Client: The target is Cas2, a CRISPR-associated endoribonuclease from Cyanophyceae, possibly just one domain of it: MLLYVVAYDIPCNKRRKKVSDLLEGYGQRVQYSVFECQLTTDQYNELRKRLKKQVKLAEDLPTRWGN

The starting binder is an antibody Fv, with its heavy (HC) and light (LC) chains each numbered sequentially: VH: QVQLPESGPRLVKPSETLSLTCSVSGESTSISNHLWTWIRQHPGKGLEWIGNIDDSEDIYYSPSLKTRLTISIDTSKNQFYLRLNSATAADTAVYYCARLNFVLGIIIAPDGGIDVWGQGTTVTVSS VL: DIVMTQSPLSLPVTPGEPASISCRSSQSVQSSDGVSFLDWYLQKPGQSPQLLIYLASRRASGVPDRFSGSGSGTYFTLKISRVEAEDVGVYYCMQSLQLPFTFGQGTKVEIK

Predicted starting complex, target first:
Amino acid sequence: MLLYVVAYDIPCNKRRKKVSDLLEGYGQRVQYSVFECQLTTDQYNELRKRLKKQVKLAEDLPTRWGN
Amino acid sequence: QVQLPESGPRLVKPSETLSLTCSVSGESTSISNHLWTWIRQHPGKGLEWIGNIDDSEDIYYSPSLKTRLTISIDTSKNQFYLRLNSATAADTAVYYCARLNFVLGIIIAPDGGIDVWGQGTTVTVSS
Amino acid sequence: DIVMTQSPLSLPVTPGEPASISCRSSQSVQSSDGVSFLDWYLQKPGQSPQLLIYLASRRASGVPDRFSGSGSGTYFTLKISRVEAEDVGVYYCMQSLQLPFTFGQGTKVEIK
Repeated sequence: MLLYVVAYDIPCNKRRKKVSDLLEGYGQRVQYSVFECQLTTDQYNELRKRLKKQVKLAEDLPTRWGN
Repeated sequence: QVQLPESGPRLVKPSETLSLTCSVSGESTSISNHLWTWIRQHPGKGLEWIGNIDDSEDIYYSPSLKTRLTISIDTSKNQFYLRLNSATAADTAVYYCARLNFVLGIIIAPDGGIDVWGQGTTVTVSS
Repeated sequence: DIVMTQSPLSLPVTPGEPASISCRSSQSVQSSDGVSFLDWYLQKPGQSPQLLIYLASRRASGVPDRFSGSGSGTYFTLKISRVEAEDVGVYYCMQSLQLPFTFGQGTKVEIK
């Protein structure tokens, strides 16, 4: 198991809420948009896939990622 | 440990294309799940971010280089590539490939930021 | 583009003494939720840069606890509580809040 830091900047309130609710199942919130999660490799891969479903890069980070 | 050797020609003539390859090797870690990054360091100056690519071929370019720049990835070879067209003396730099722990606009890794850097390769643009 | 400005640009130090480097951004590198997307890197002589600090204050794995980061918004500080000879090199801050990612111009730390 390793400690993972999960930090996000998701402007959509609905998707941000879904991301934070998802992360509550994997670890502890340490800042408003930062979690610490103890994960096995399998849990990390599972979490990554679930987070990918919740995030729309072009919509969630349009200014940050320059499209 | 993940290693990121850069390879390609060290001397490029003005107006020609600068081309580099980054080979991802080490543990059985897939090229997936990360942003793969090109960064350069100009002589006597600091670091400049060039661009990123992920395993879904989402590509992000520095606006100042975008018109000349192509970044691509071959996941079957665990390689990603830099092409910079119409090279000038201002493109002379040490070029690094690197791993960025931003996944889909989310940091999810034991460490955030650019956690693995290649050793760097010097490219000189000169006649 | 967010311009990152470091001070000082050259920092001669005596081993065993503290050192401090500042980084200012031309606009906030803090998200609306208060997360500062600010990293610190060290490039030792003849080496590639290495990550020291991410998210303003979190030490990367293997980084000694004499290194600490602080700050928020537009002003950030890297501190070395007791400089060691192996800490020489060029220190860079970088923002990753928005593209293009931008670095400070570097601070050269050397033994006087």

What is the site like?

Consultant: It spans strands, loops and a helical stretch of the target, mixing hydrophobic and charged residues. All structures and binding effects here are computed predictions, not measurements. Each step is compared with the baseline, the best design so far.

Client: Is LC Y54R, in the framework, likely to harm binding?

Consultant: Yes, it is likely harmful, so Tyr54 stays. An aromatic ring gives way to a positive charge, but neither version has a reliable pose, so contacts cannot explain the loss.

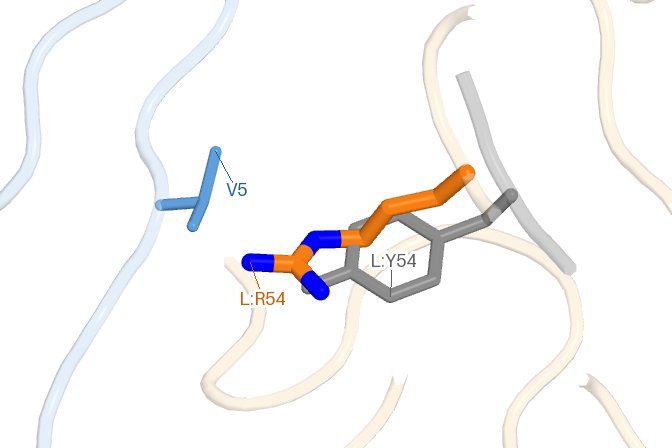
LC Y54R with target Val5, showing the old side chain in gray, the new in orange and the target in blue. These views use one predicted model apiece and draw its polar contacts as dashes; some don't hold up in repeat predictions, and the text doesn't count them.

Client: Does HC I107L, in CDR-H3, favour binding or disfavour it?

Consultant: It strongly favours predicted binding and becomes the baseline. A credible pose emerges, with HC Leu107 resting against target Ala7 and sharing a backbone hydrogen bond with it. Moving the side chain's branch away from the backbone may help the loop settle alongside this strand.

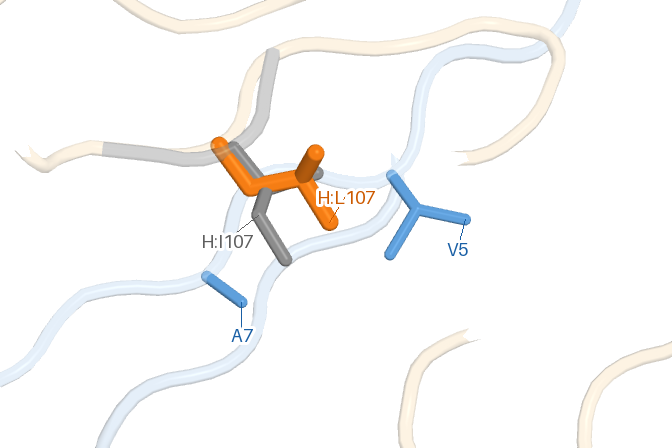
HC I107L with target Val5 and Ala7.

Client: Does HC L104G, in the same loop, leave binding intact?

Consultant: Yes, and predicted binding improves, so it joins the baseline. HC Leu104 lies against target Lys52 and Val55, whereas glycine only grazes Val55 and Trp65. Since contact shrinks, the benefit may come from greater backbone freedom or less crowding.

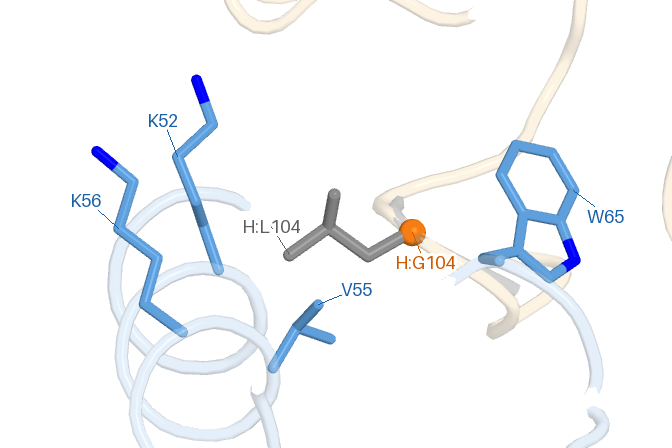
HC L104G with target Lys52, Val55, Lys56 and Trp65.

Client: How would you classify LC S32K, in CDR-L1: enhancing, neutral or detrimental?

Consultant: Neutral for predicted affinity, so the baseline stands. LC Ser32 hydrogen-bonds to target Asp9 through side chain and backbone; lysine merely brushes Asp9 and Pro11, forming no salt bridge. The bridge from HC Asp58 to target Lys52 also goes, as do contacts from LC Gln98 and Leu99 to target Arg64, apparently at little cost.

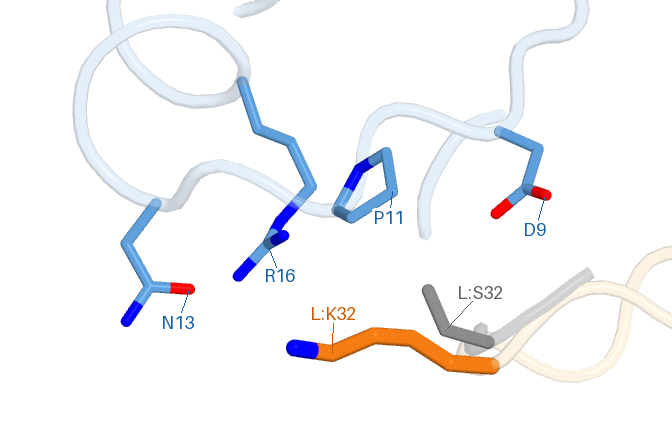
LC S32K with target Asp9, Pro11, Asn13 and Arg16.

Client: Is HC A109F, in CDR-H3, likely to be harmful?

Consultant: Yes, likely very harmful, and Ala109 stays. The alanine makes a backbone hydrogen bond with target Val5, but with phenylalanine the complex has no dependable pose. The ring is probably too bulky where the backbones approach so closely.

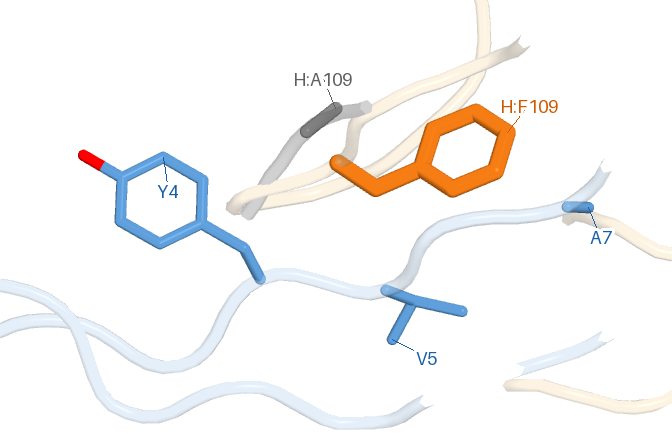
HC A109F with target Tyr4, Val5 and Ala7.

Client: Does HC L35S, in CDR-H1, favour binding or disfavour it?

Consultant: It is predicted to favour binding and enters the baseline. HC Leu35 leans on target Trp65; serine instead hydrogen-bonds to target Arg48, and HC Asp55 gains a salt bridge to that arginine. Hydrogen bonds disappear from HC Asn33, HC Phe102 and LC Leu97 to target Asn45, Arg48 and Arg64, respectively. A small polar side chain plausibly gives Arg48 a better place to sit.

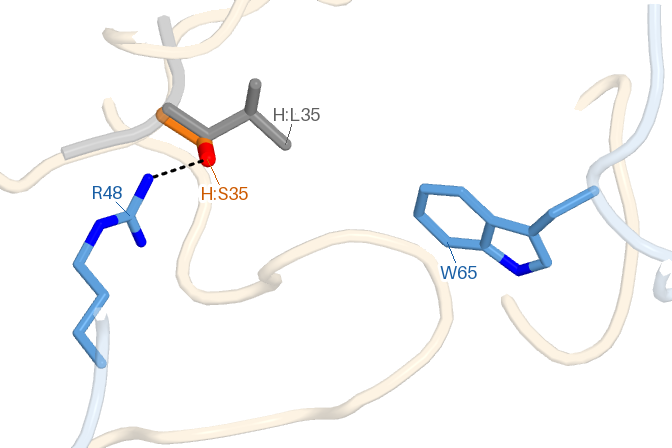
HC L35S with target Arg48 and Trp65.

Client: Does HC F102D, in CDR-H3, leave binding intact?

Consultant: No, it impairs predicted binding, so Phe102 stays. Both side chains touch target Trp65, and aspartate adds a salt bridge to target Arg64. HC Gly105 and LC Phe37 also reach Arg64 as LC Gln98 leaves it, and HC Leu107 picks up target Val5. Those gains may not repay replacing an aromatic partner for tryptophan with a charge that prefers water.

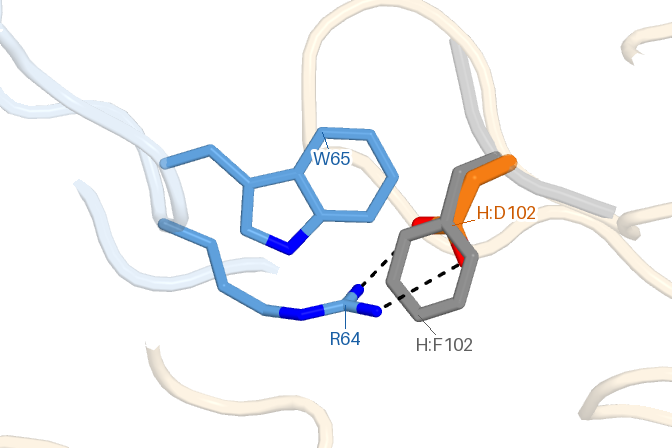
HC F102D with target Arg64 and Trp65.

Client: Classify HC G104L, which restores the original leucine.

Consultant: Detrimental to predicted affinity; Gly104 stays. Where glycine skims target Val55 and Trp65, leucine presses on Lys52, Val55, Lys56 and Leu61, and HC Pro110 gains target Leu2. Glycine prevails in both backgrounds, suggesting that loop shape matters more here than added contact.

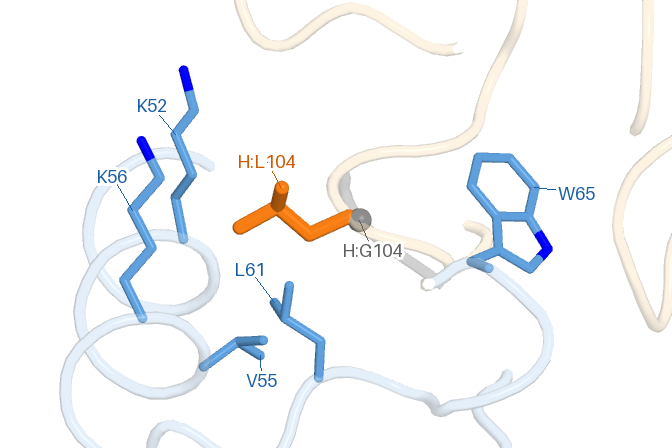
HC G104L with target Lys52, Val55, Lys56, Leu61 and Trp65.

Client: Is LC L97I, in CDR-L3, likely to be harmful?

Consultant: No, likely neutral, and the baseline holds. LC Leu97 touches target Asp9 and Arg64, while isoleucine keeps only Asp9. That contact with the arginine seems dispensable.

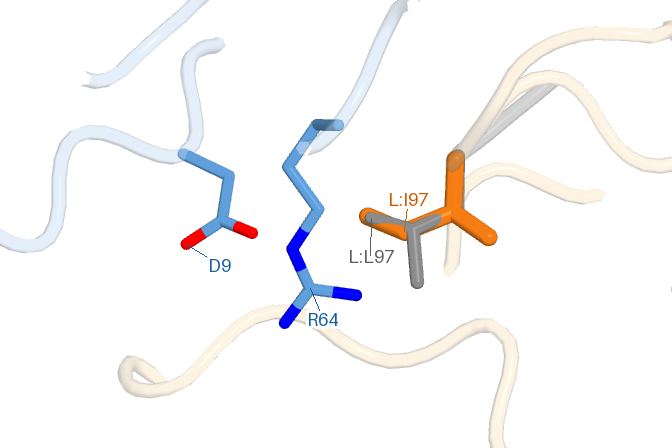
LC L97I with target Asp9 and Arg64.

Client: Does HC S56D, in CDR-H2, favour binding or disfavour it?

Consultant: Neither, the predictions suggest, so Ser56 stays. Serine hardly reaches target Lys52, whereas aspartate forms salt bridges with Lys52 and Lys56. The cost of stripping water from these charges may cancel their attraction.

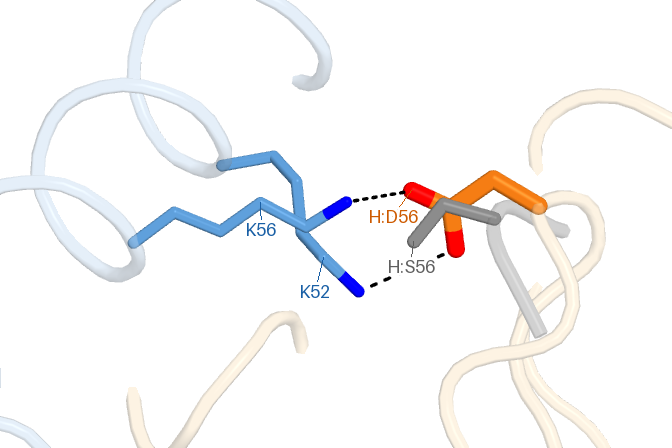
HC S56D with target Lys52 and Lys56.

Client: Does LC F101L, in CDR-L3, leave binding intact?

Consultant: Yes, predicted binding is essentially untouched, and the baseline keeps Phe101. Both residues sit against target Trp65, so hydrophobic contact seems sufficient here without a ring.

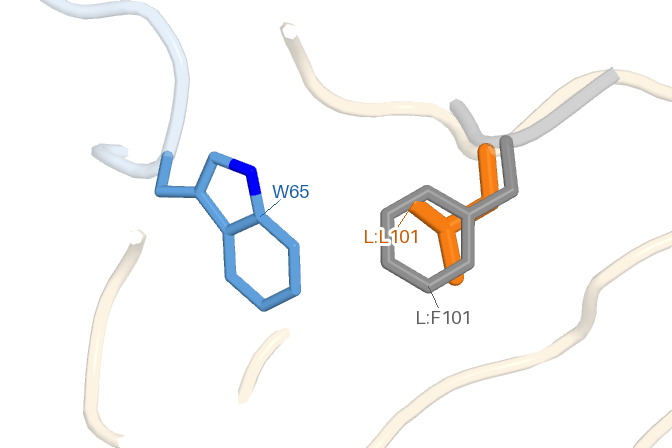
LC F101L with target Trp65.

Client: How would you classify HC G113L, in CDR-H3?

Consultant: Neutral in the predictions, so it is not adopted. Neither residue consistently touches the target. Elsewhere, LC Leu97 gains a backbone hydrogen bond to target Arg64, while HC Ile106 loses target Val55.

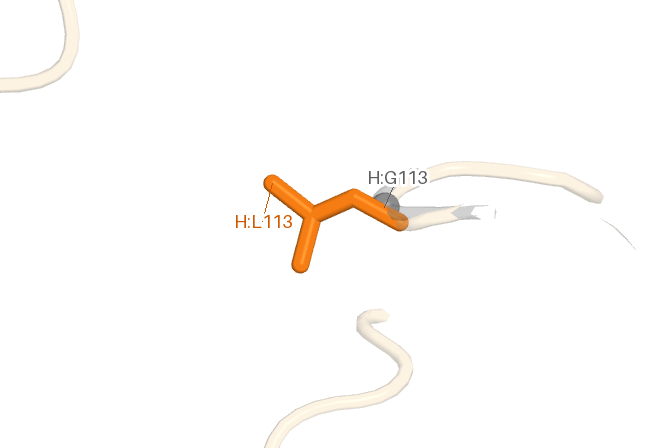
HC G113L, with no target residue near enough to draw.

Client: Is HC N33D, in CDR-H1, likely to be harmful?

Consultant: No, likely neutral; Asn33 stays. Both versions touch target Asn45 and hydrogen-bond to Tyr44 and Arg48 through the backbone, which may explain the tolerance. HC Asp55 loses its bridge to Arg48, while HC Ser32 gains a backbone bond to it and HC Ile106 reaches target Val19.

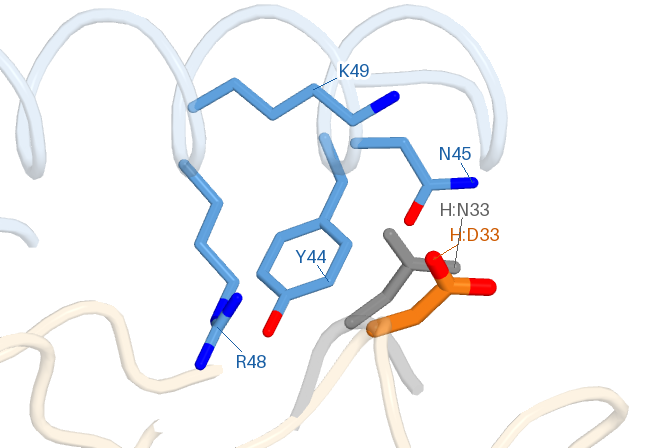
HC N33D with target Tyr44, Asn45, Arg48 and Lys49.

Client: Does HC L107M favour binding or disfavour it?

Consultant: Neither, as modelled, so Leu107 remains. Methionine preserves the packing and backbone bond with target Ala7 and adds Val5, while HC Pro110 gains target Leu2. Like leucine, and unlike isoleucine, it has no branch next to the backbone, which may be what this position needs.

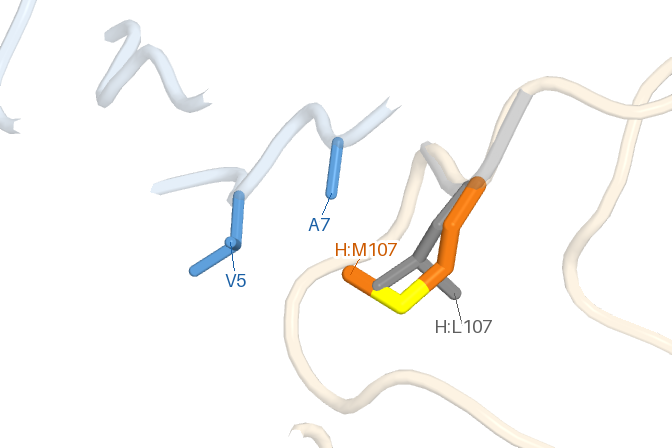
HC L107M with target Val5 and Ala7.

Client: Does HC Y60F, in CDR-H2, leave binding intact?

Consultant: Yes, predicted binding is much the same, and the baseline is unchanged. Either ring lies against target Trp65, so the tyrosine hydroxyl appears to add little.

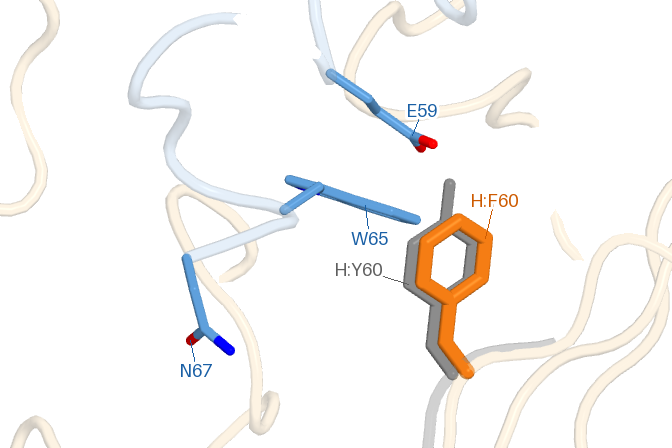
HC Y60F with target Glu59, Trp65 and Asn67.

Client: Classify HC I59T, also in CDR-H2.

Consultant: Neutral for predicted affinity, so Ile59 stays. Its backbone hydrogen-bonds to target Asn67, which threonine only brushes. A bond to the target's terminal residue may be too mobile to matter much.

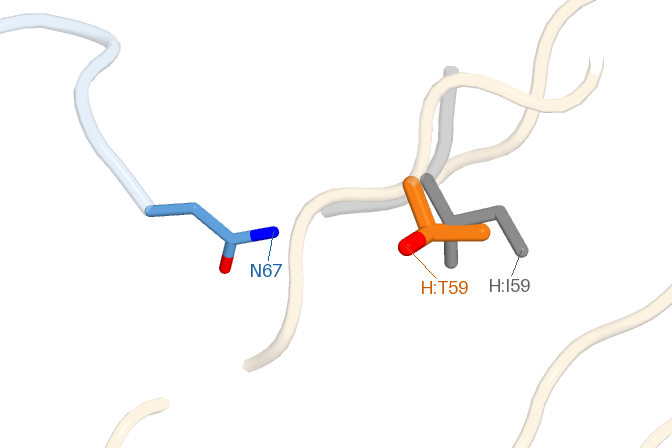
HC I59T with target Asn67.

Client: Which design is best overall?

Consultant: The one carrying HC L35S+L104G+I107L, with LC unchanged. Its predicted binding is far better than the start's, and its interface is modelled with confidence.

Its sequence is: VH: QVQLPESGPRLVKPSETLSLTCSVSGESTSISNHSWTWIRQHPGKGLEWIGNIDDSEDIYYSPSLKTRLTISIDTSKNQFYLRLNSATAADTAVYYCARLNFVGGILIAPDGGIDVWGQGTTVTVSS VL: DIVMTQSPLSLPVTPGEPASISCRSSQSVQSSDGVSFLDWYLQKPGQSPQLLIYLASRRASGVPDRFSGSGSGTYFTLKISRVEAEDVGVYYCMQSLQLPFTFGQGTKVEIK

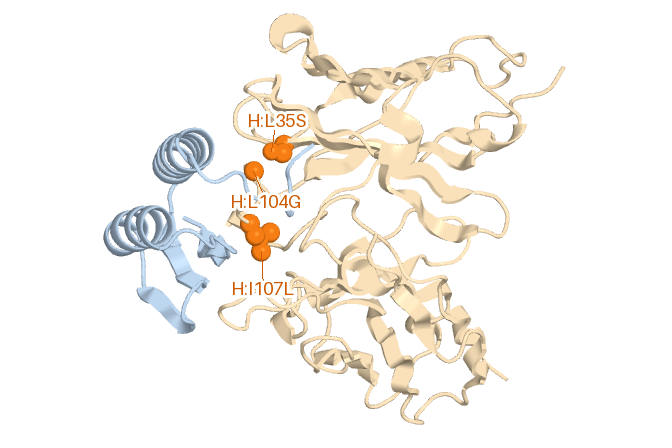
The final complex, with the target in pale blue, the binder in pale orange and side chains that differ from the start as orange spheres.

Client: What does this target want from a binder?

Consultant: The predictions favour a CDR-H3 lying along the target's strand, with backbone bonds from HC Leu107 to target Ala7 and from HC Ala109 to target Val5. HC 107 suits leucine or methionine, HC 109 a small side chain, and HC 104 glycine. HC Ile106 and Ile108 supply hydrophobic contact with target residues including Leu51 and Leu47, though no step tests them.

Target Arg48 is best met by a small polar residue, serine, at HC 35, with HC Asp55 nearby. Target Trp65 suits hydrophobic neighbours: HC Phe102, either ring at HC 60, and phenylalanine or leucine at LC 101. LC Tyr54, against target Val5 in the final model, is worth keeping.

The predictions argue against bulk at HC 109, isoleucine at HC 107, leucine at HC 104 or 35, aspartate at HC 102 and arginine at LC 54. Extra contacts or salt bridges alone are no guarantee of better predicted binding.